Substitutions in a minibinder against a SpoIIAA-like protein

The starting design is a 67-residue minibinder that lays its first strand alongside a strand of its target, a SpoIIAA-like protein from Pseudoalteromonas, and rests its first helix against a target helix.

Target sequence: MAKFSYRATVDSKEKLIHAAAYGECVEANIIEMYKNLGLALKSNQLKSLVIDVSQLHITYDYPSVLTALQKLNQFVDGVTLARVISPSDTKSGLIEAFADKHGLAIKNFENYNDAVAWVHAVNT

Starting design: LEKPKSLDPEEFPFVVELAATPDRAEAERKIRRFLAYARENGQYAMRGLLEEEDGIWYGYAYKRYPQ

Predicted complex (target, then binder):
Amino acid sequence: MAKFSYRATVDSKEKLIHAAAYGECVEANIIEMYKNLGLALKSNQLKSLVIDVSQLHITYDYPSVLTALQKLNQFVDGVTLARVISPSDTKSGLIEAFADKHGLAIKNFENYNDAVAWVHAVNT
Amino acid sequence: LEKPKSLDPEEFPFVVELAATPDRAEAERKIRRFLAYARENGQYAMRGLLEEEDGIWYGYAYKRYPQ
């Protein structure tokens, strides 16, 4: 079992941040991750993030998912956020439903290229 | 996503590549700008790293696991 980690790259040409997260995480890990990715977006004047969470193993329950969504929204406000998920992810429907209800630009994808295409389409 | 060889993911939970440019000063400036934003938002554990490969300067910011 791997420790929680995440990596990011600023893509100035495509005007987005590419990220990937790995390992076993608790709610606090996810909140801190989006806080730091939000800082990277802001410092580079970017508003688009594609993050691969398909290798991320979430250890928290349903009420914690909703709480995490509320907390992380403050860090990614105004950001177009594409999440690349595992086909076996059972909690991602809650995230998309929350986003739809609150008019947030958050969407899940099962492959990276579709996520990037969506981010470009939204930004056009 | 690729990561710099000197920043082992088992030791560094967060690494971001902020710049890849032939201009060393630009890469360094992007590191300093990000670290300033991080400090303004209470993230004091972050450090910068400047590496060169084949004429390109790579600017990274990273955070270490507690020892």

Binder residues P13, V15 and E17 pair through backbone hydrogen bonds with the target strand carrying Y6, A8 and V10. Binder F34 and Y37 cover the target helix around L39, A40, K42 and S43, while binder Q43 hydrogen bonds to target N36 and binder K63 forms a salt bridge with target E32. All structures here, and all effects on binding, are computed rather than measured. Below, residues belong to the binder unless marked as the target's.

1. Problem: What does F to W at position 14, in the first strand, do? Solution: It is predicted to be neutral, and the starting design remains the running best. F14 lies against target Y6 and N36, whereas tryptophan keeps only the former. M46 also leaves target N36, while K30 gains a hydrogen bond to target S12, so losses and gains may cancel.

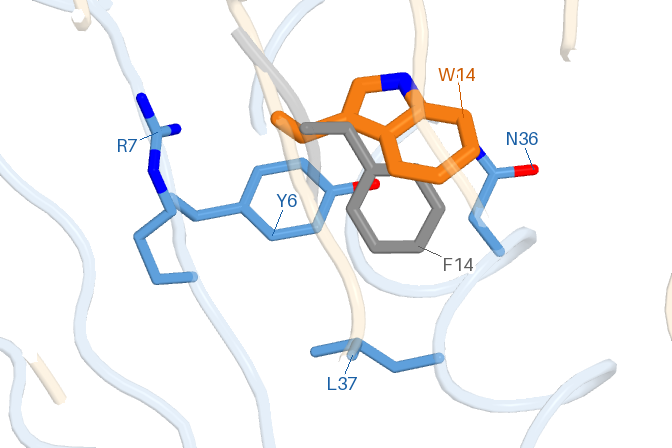
F to W at position 14, with the old side chain gray, the new one orange, and target Y6, R7, N36 and L37 blue. Dashes in these pictures mark polar contacts in a single prediction; the text follows the consensus of the predictions, so the two can differ.

2. Problem: How does V to I at position 15, midway along the paired strand, fare? Solution: Predicted affinity falls. Isoleucine keeps valine's backbone bonds to target Y6 and A8 and its contact with target R7, but the backbone of F12 loses its hydrogen bond to that arginine. The bulkier branched side chain may nudge the arginine aside.

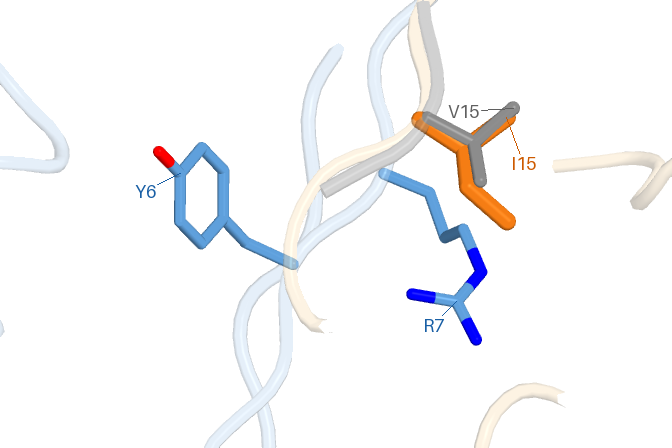
V to I at position 15, with target Y6 and R7.

3. Problem: What about an aromatic ring, V to Y at position 15? Solution: This variant is less likely to bind, by the model. Tyrosine touches and hydrogen bonds to target R7, but its backbone pairing with target Y6 goes, as do the bonds from the F12 and P13 backbones to target R7. The new bond apparently cannot repay those losses.

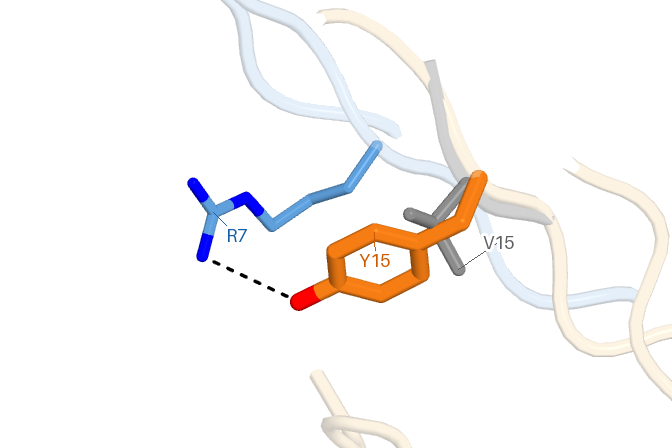
V to Y at position 15, with target R7.

4. Problem: And a small polar side chain, V to S at position 15? Solution: The substitution is predicted to be deleterious. Serine trades packing against target R7 for a hydrogen bond and no longer pairs with target Y6. L1 also loses target R7. Valine, which stays, probably offers both useful nonpolar surface and a stronger preference for strand geometry.

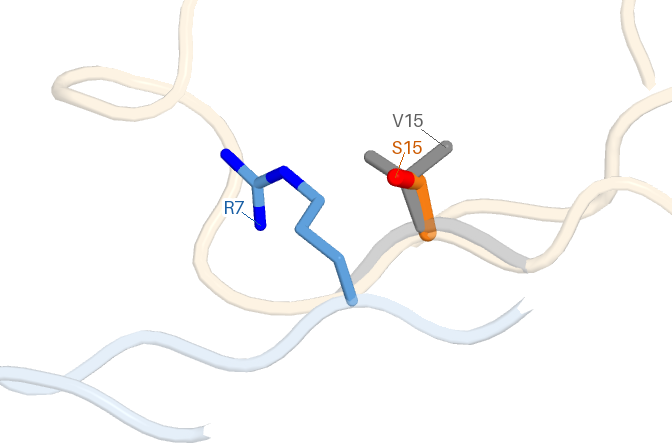
V to S at position 15, with target R7.

5. Problem: What follows from Y to I at position 65, in the closing loop? Solution: Predicted affinity is lower. Y65 rests on target K3 and hydrogen bonds to the backbone of target F4, while isoleucine makes no lasting contact. Although P13 now meets target S5, the loop seems to need tyrosine's reach and hydroxyl group.

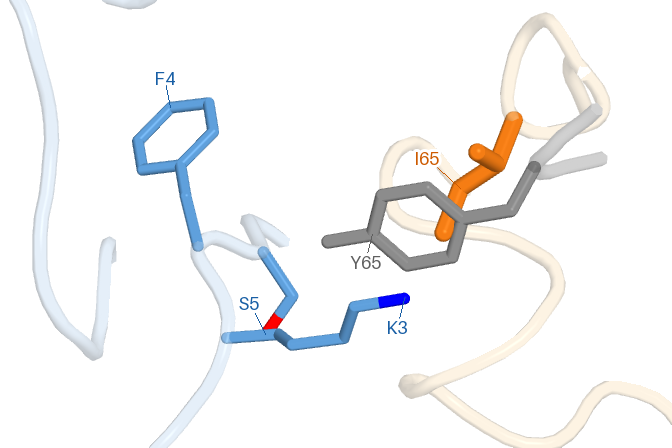
Y to I at position 65, with target K3, F4 and S5.

6. Problem: What happens with F to E at position 12, just before the first strand? Solution: The result is a predicted loss. The backbone hydrogen bond to target R7 survives, and E10 adds one to target K3, so the contacts do not explain the outcome.

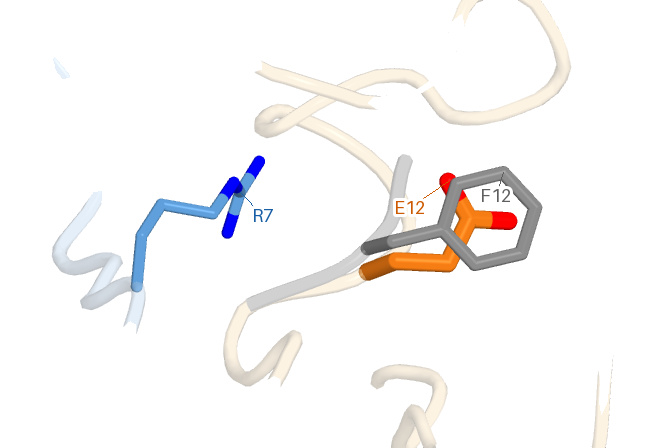
F to E at position 12, with target R7.

7. Problem: How does L to V at position 18, in the first strand, compare? Solution: Predicted affinity falls sharply. Leucine only grazes target V10 and N44, and valine grazes just the former. So small a difference hardly accounts for the loss; leucine may instead support the binder's own fold.

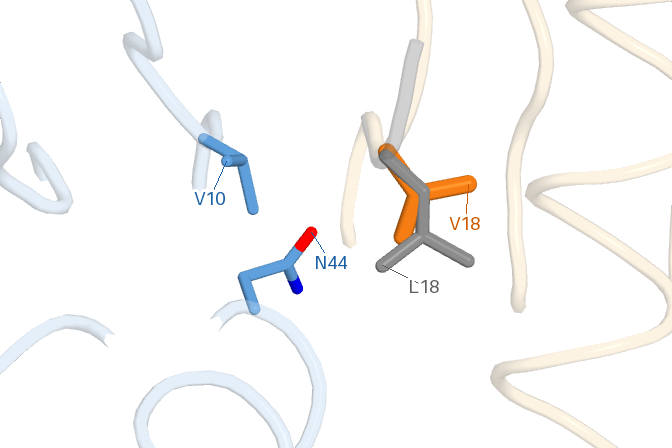
L to V at position 18, with target V10 and N44.

8. Problem: What does Q to G at position 43, in the loop after the first helix, bring? Solution: It is predicted to be deleterious. Glutamine's hydrogen bond to target N36 disappears, leaving glycine faintly touching target K35. The missing bond is a likely cause, and glycine may also loosen the loop.

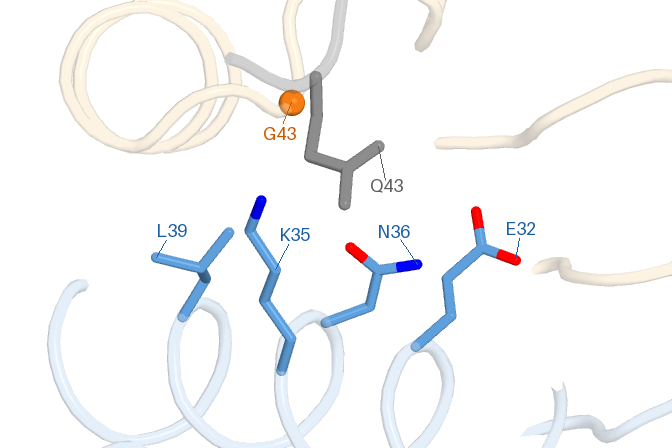
Q to G at position 43, with target E32, K35, N36 and L39.

9. Problem: What comes of F to V at position 12? Solution: Predicted affinity rises, and this variant becomes the running best. The backbone bond to target R7 gives way to a light touch on target S5, and L1 leaves target H18, A19 and A20. These contacts do not explain a gain. Valine may suit the entry into the strand better than either phenylalanine or glutamate.

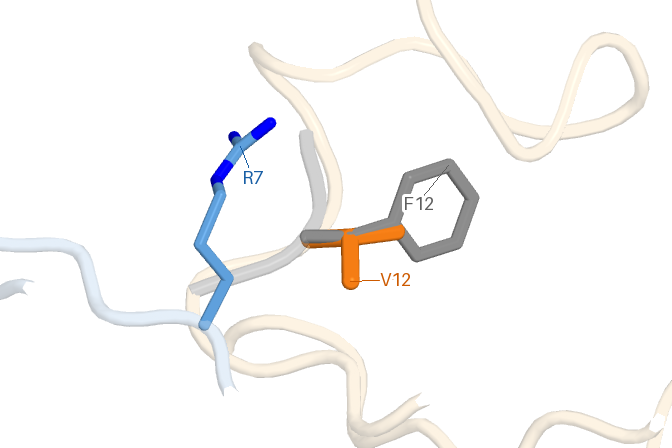
F to V at position 12, with target R7.

10. Problem: With V12 carried forward, what does P to V at position 9 do? Solution: Binding becomes less likely, by the model. Proline has no persistent target contact, while valine brushes target R7, and L1 returns to target H18, A19 and A20. Since contacts are only added, the cost may lie in losing proline's stiffening of this loop.

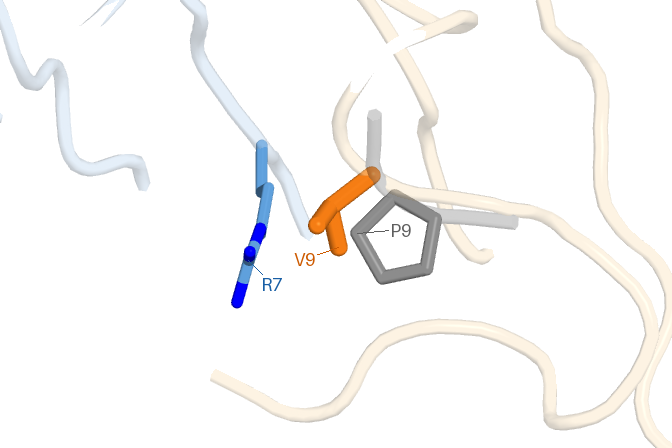
P to V at position 9, with target R7.

11. Problem: How does Q to Y at position 43 turn out? Solution: It brings a large predicted loss. Tyrosine lies against target K35 and L39, and L1 regains target H18, A19 and A20, but the hydrogen bond to target N36 is gone. Glycine loses the same bond, which suggests that this polar contact matters more than added packing.

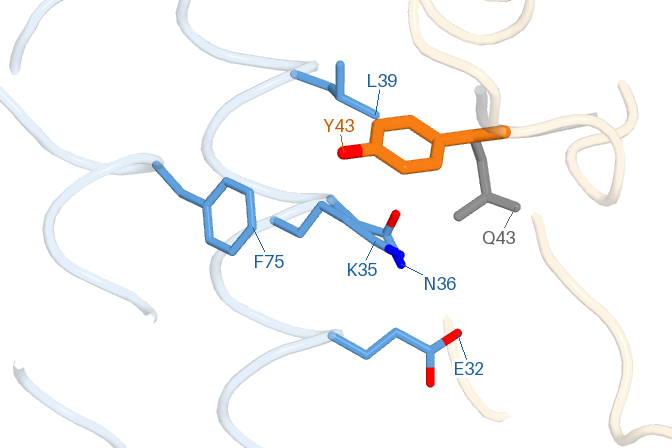
Q to Y at position 43, with target E32, K35, N36, L39 and F75.

12. Problem: What is the effect of V to E at position 16, within the paired strand? Solution: Predicted affinity is far lower. Valine sits against target A8; glutamate keeps that contact and adds packing and a hydrogen bond with target Y6. Burying a charge between the two proteins probably costs much more than that bond returns.

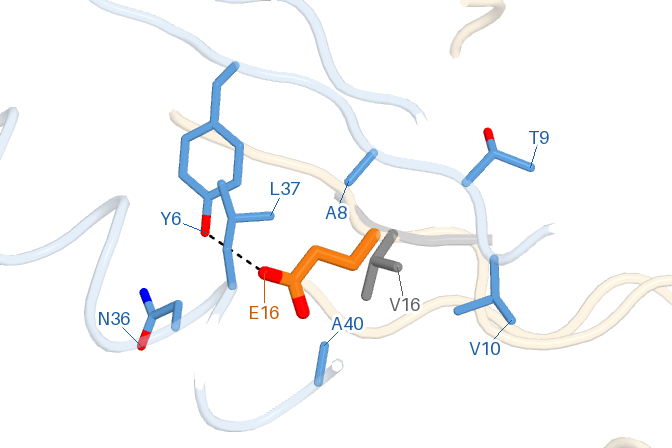
V to E at position 16, with target Y6, A8, T9, V10, N36, L37 and A40.

13. Problem: What if a charge is removed, with E to Q at position 17? Solution: Predicted affinity falls. Both residues pair with the backbone of target A8 and V10 and rest on target T9, and L1 recovers target H18, A19 and A20. The contacts give no reason for the loss, though glutamate's charge may help at longer range.

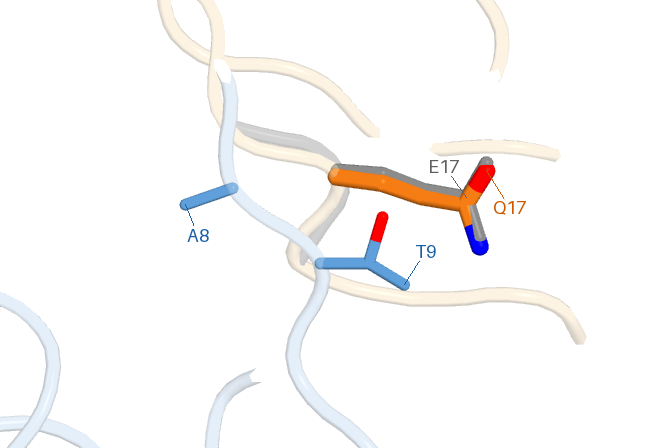
E to Q at position 17, with target A8 and T9.

14. Problem: And a nonpolar residue there, E to I at position 17? Solution: This is predicted to be strongly deleterious. Contacts with target A8, T9 and V10 are again unchanged. The order of glutamate, glutamine, then isoleucine suggests a preference for a polar, ideally acidic, side chain.

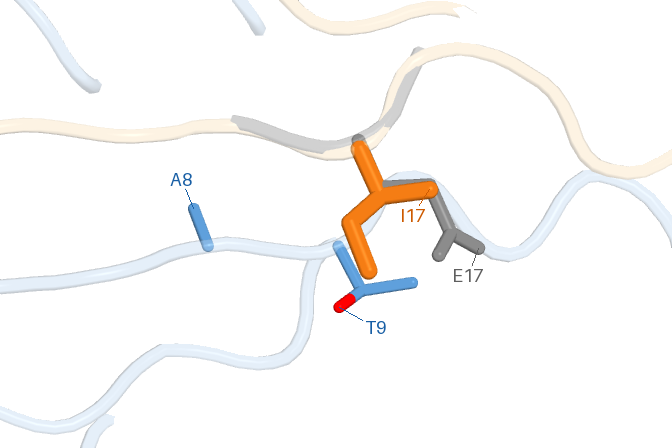
E to I at position 17, with target A8 and T9.

15. Problem: How does Y to L at position 37, on the first helix, fare? Solution: It is predicted to be beneficial, and L37 joins V12 in the running best. Leucine meets target L39, K42 and S43, just as tyrosine does in the preceding running best. F34 now reaches target S43, and V15 regains its packing on target R7. The smaller side chain may let the helices settle closer.

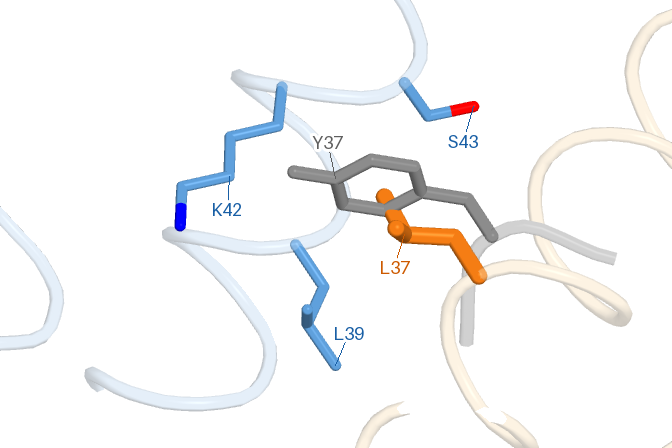
Y to L at position 37, with target L39, K42 and S43.

16. Problem: What then of L to W at position 37? Solution: Predicted affinity drops steeply, so leucine stays. Tryptophan keeps target K42 and S43 but loses target L39, and F34 parts from target S43. Taken with tyrosine, this suggests that large rings hold the helices apart.

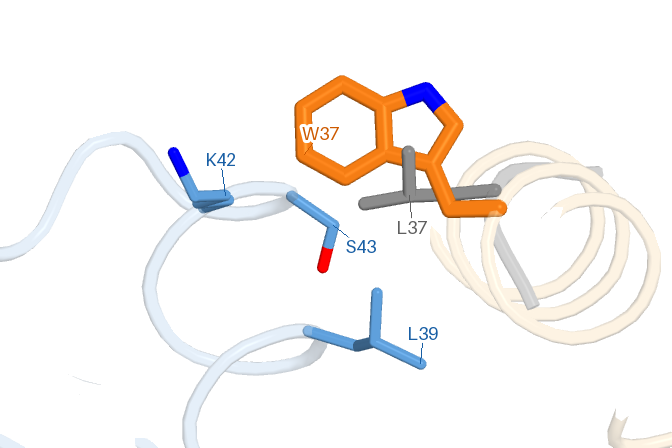
L to W at position 37, with target L39, K42 and S43.

17. Problem: What does P to E at position 13, at the start of the paired strand, do? Solution: It gives a predicted gain, and E13 enters the running best. Backbone pairing with target Y6 persists, E13 and Y65 both gain packing on target F4, and F14 reaches target L37. Proline fits strands poorly, so its removal may outweigh placing glutamate near the like charge of target E32.

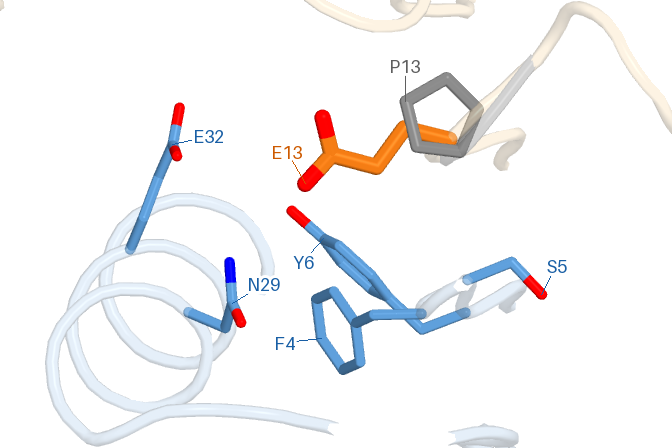
P to E at position 13, with target F4, S5, Y6, N29 and E32.

18. Problem: How does a shorter acid, E to D at position 13, compare? Solution: Predicted affinity is about the same, and E13 is retained. Aspartate still pairs with target Y6 and sits near target E32, but no longer lies against target F4. That contact thus seems dispensable, consistent with the earlier gain coming from replacing proline.

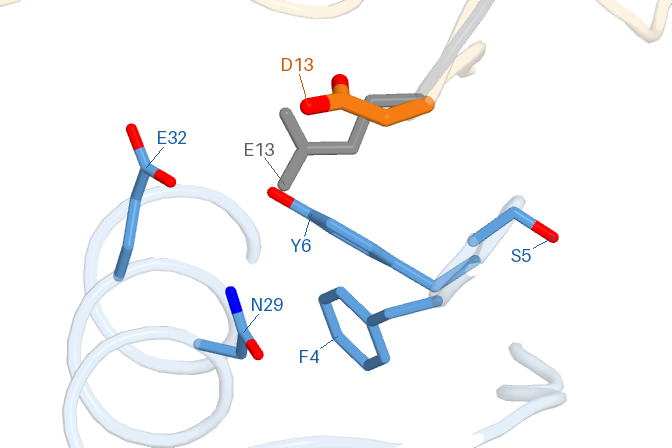
E to D at position 13, with target F4, S5, Y6, N29 and E32.

19. Problem: What happens with V to M at position 15? Solution: The substitution is predicted to be neutral, so valine stays. Methionine preserves the pairing with target Y6 and A8 and the packing on target R7, while the backbones of P9, V12 and E13 gain hydrogen bonds to that arginine. Its flexible nonpolar chain may fit where isoleucine, tyrosine and serine do not, although those variants sit in an earlier background.

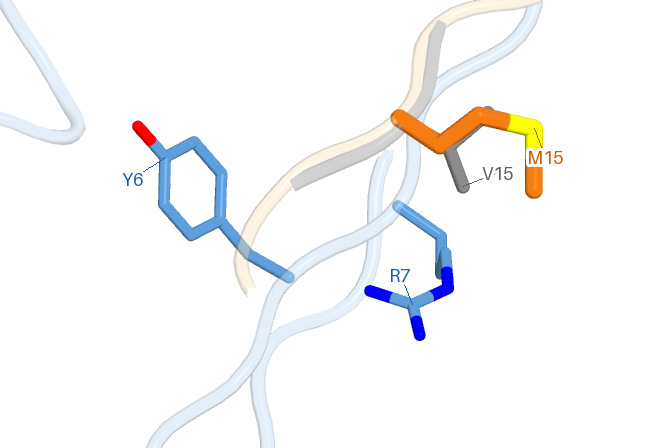
V to M at position 15, with target Y6 and R7.

The best design overall carries F to V at position 12, P to E at position 13 and Y to L at position 37. Its predicted affinity is far higher than the starting design's, and its interface is modelled with confidence.

Final design: LEKPKSLDPEEVEFVVELAATPDRAEAERKIRRFLALARENGQYAMRGLLEEEDGIWYGYAYKRYPQ

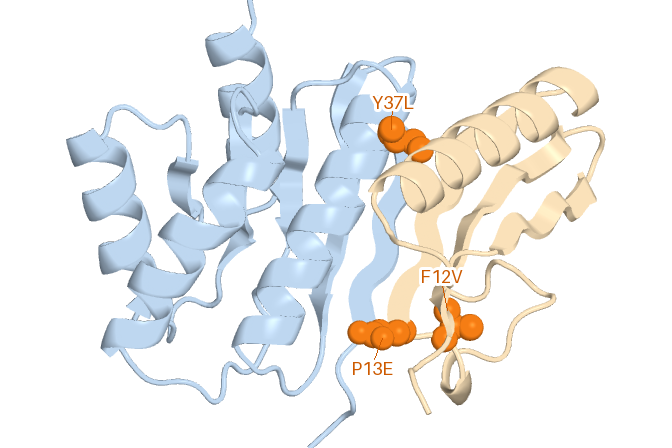
The whole final complex, with the target pale blue, the binder pale orange and the side chains that differ from the start as orange spheres.

What does this target want from a binder? The predictions favor a regular strand at positions 13 to 17, paired with target Y6, A8 and V10. Valine is preferred just before it at 12, followed by either acid at 13, an aromatic ring at 14, valine or methionine at 15, valine at 16, glutamate at 17 and leucine at 18. Against the target helix, they favor a compact leucine at 37 beside F34, and a glutamine at 43 that bonds to target N36. Tyrosine at 65 reaches target K3 and F4.

The predictions disfavor proline at 13, an acid at 12 or 16, isoleucine, tyrosine or serine at 15, loss of the charge at 17, large rings at 37, and loss of the hydrogen bonds at 43 and 65. They also disfavor valine in place of P9 or L18, even though those residues make little contact with the target.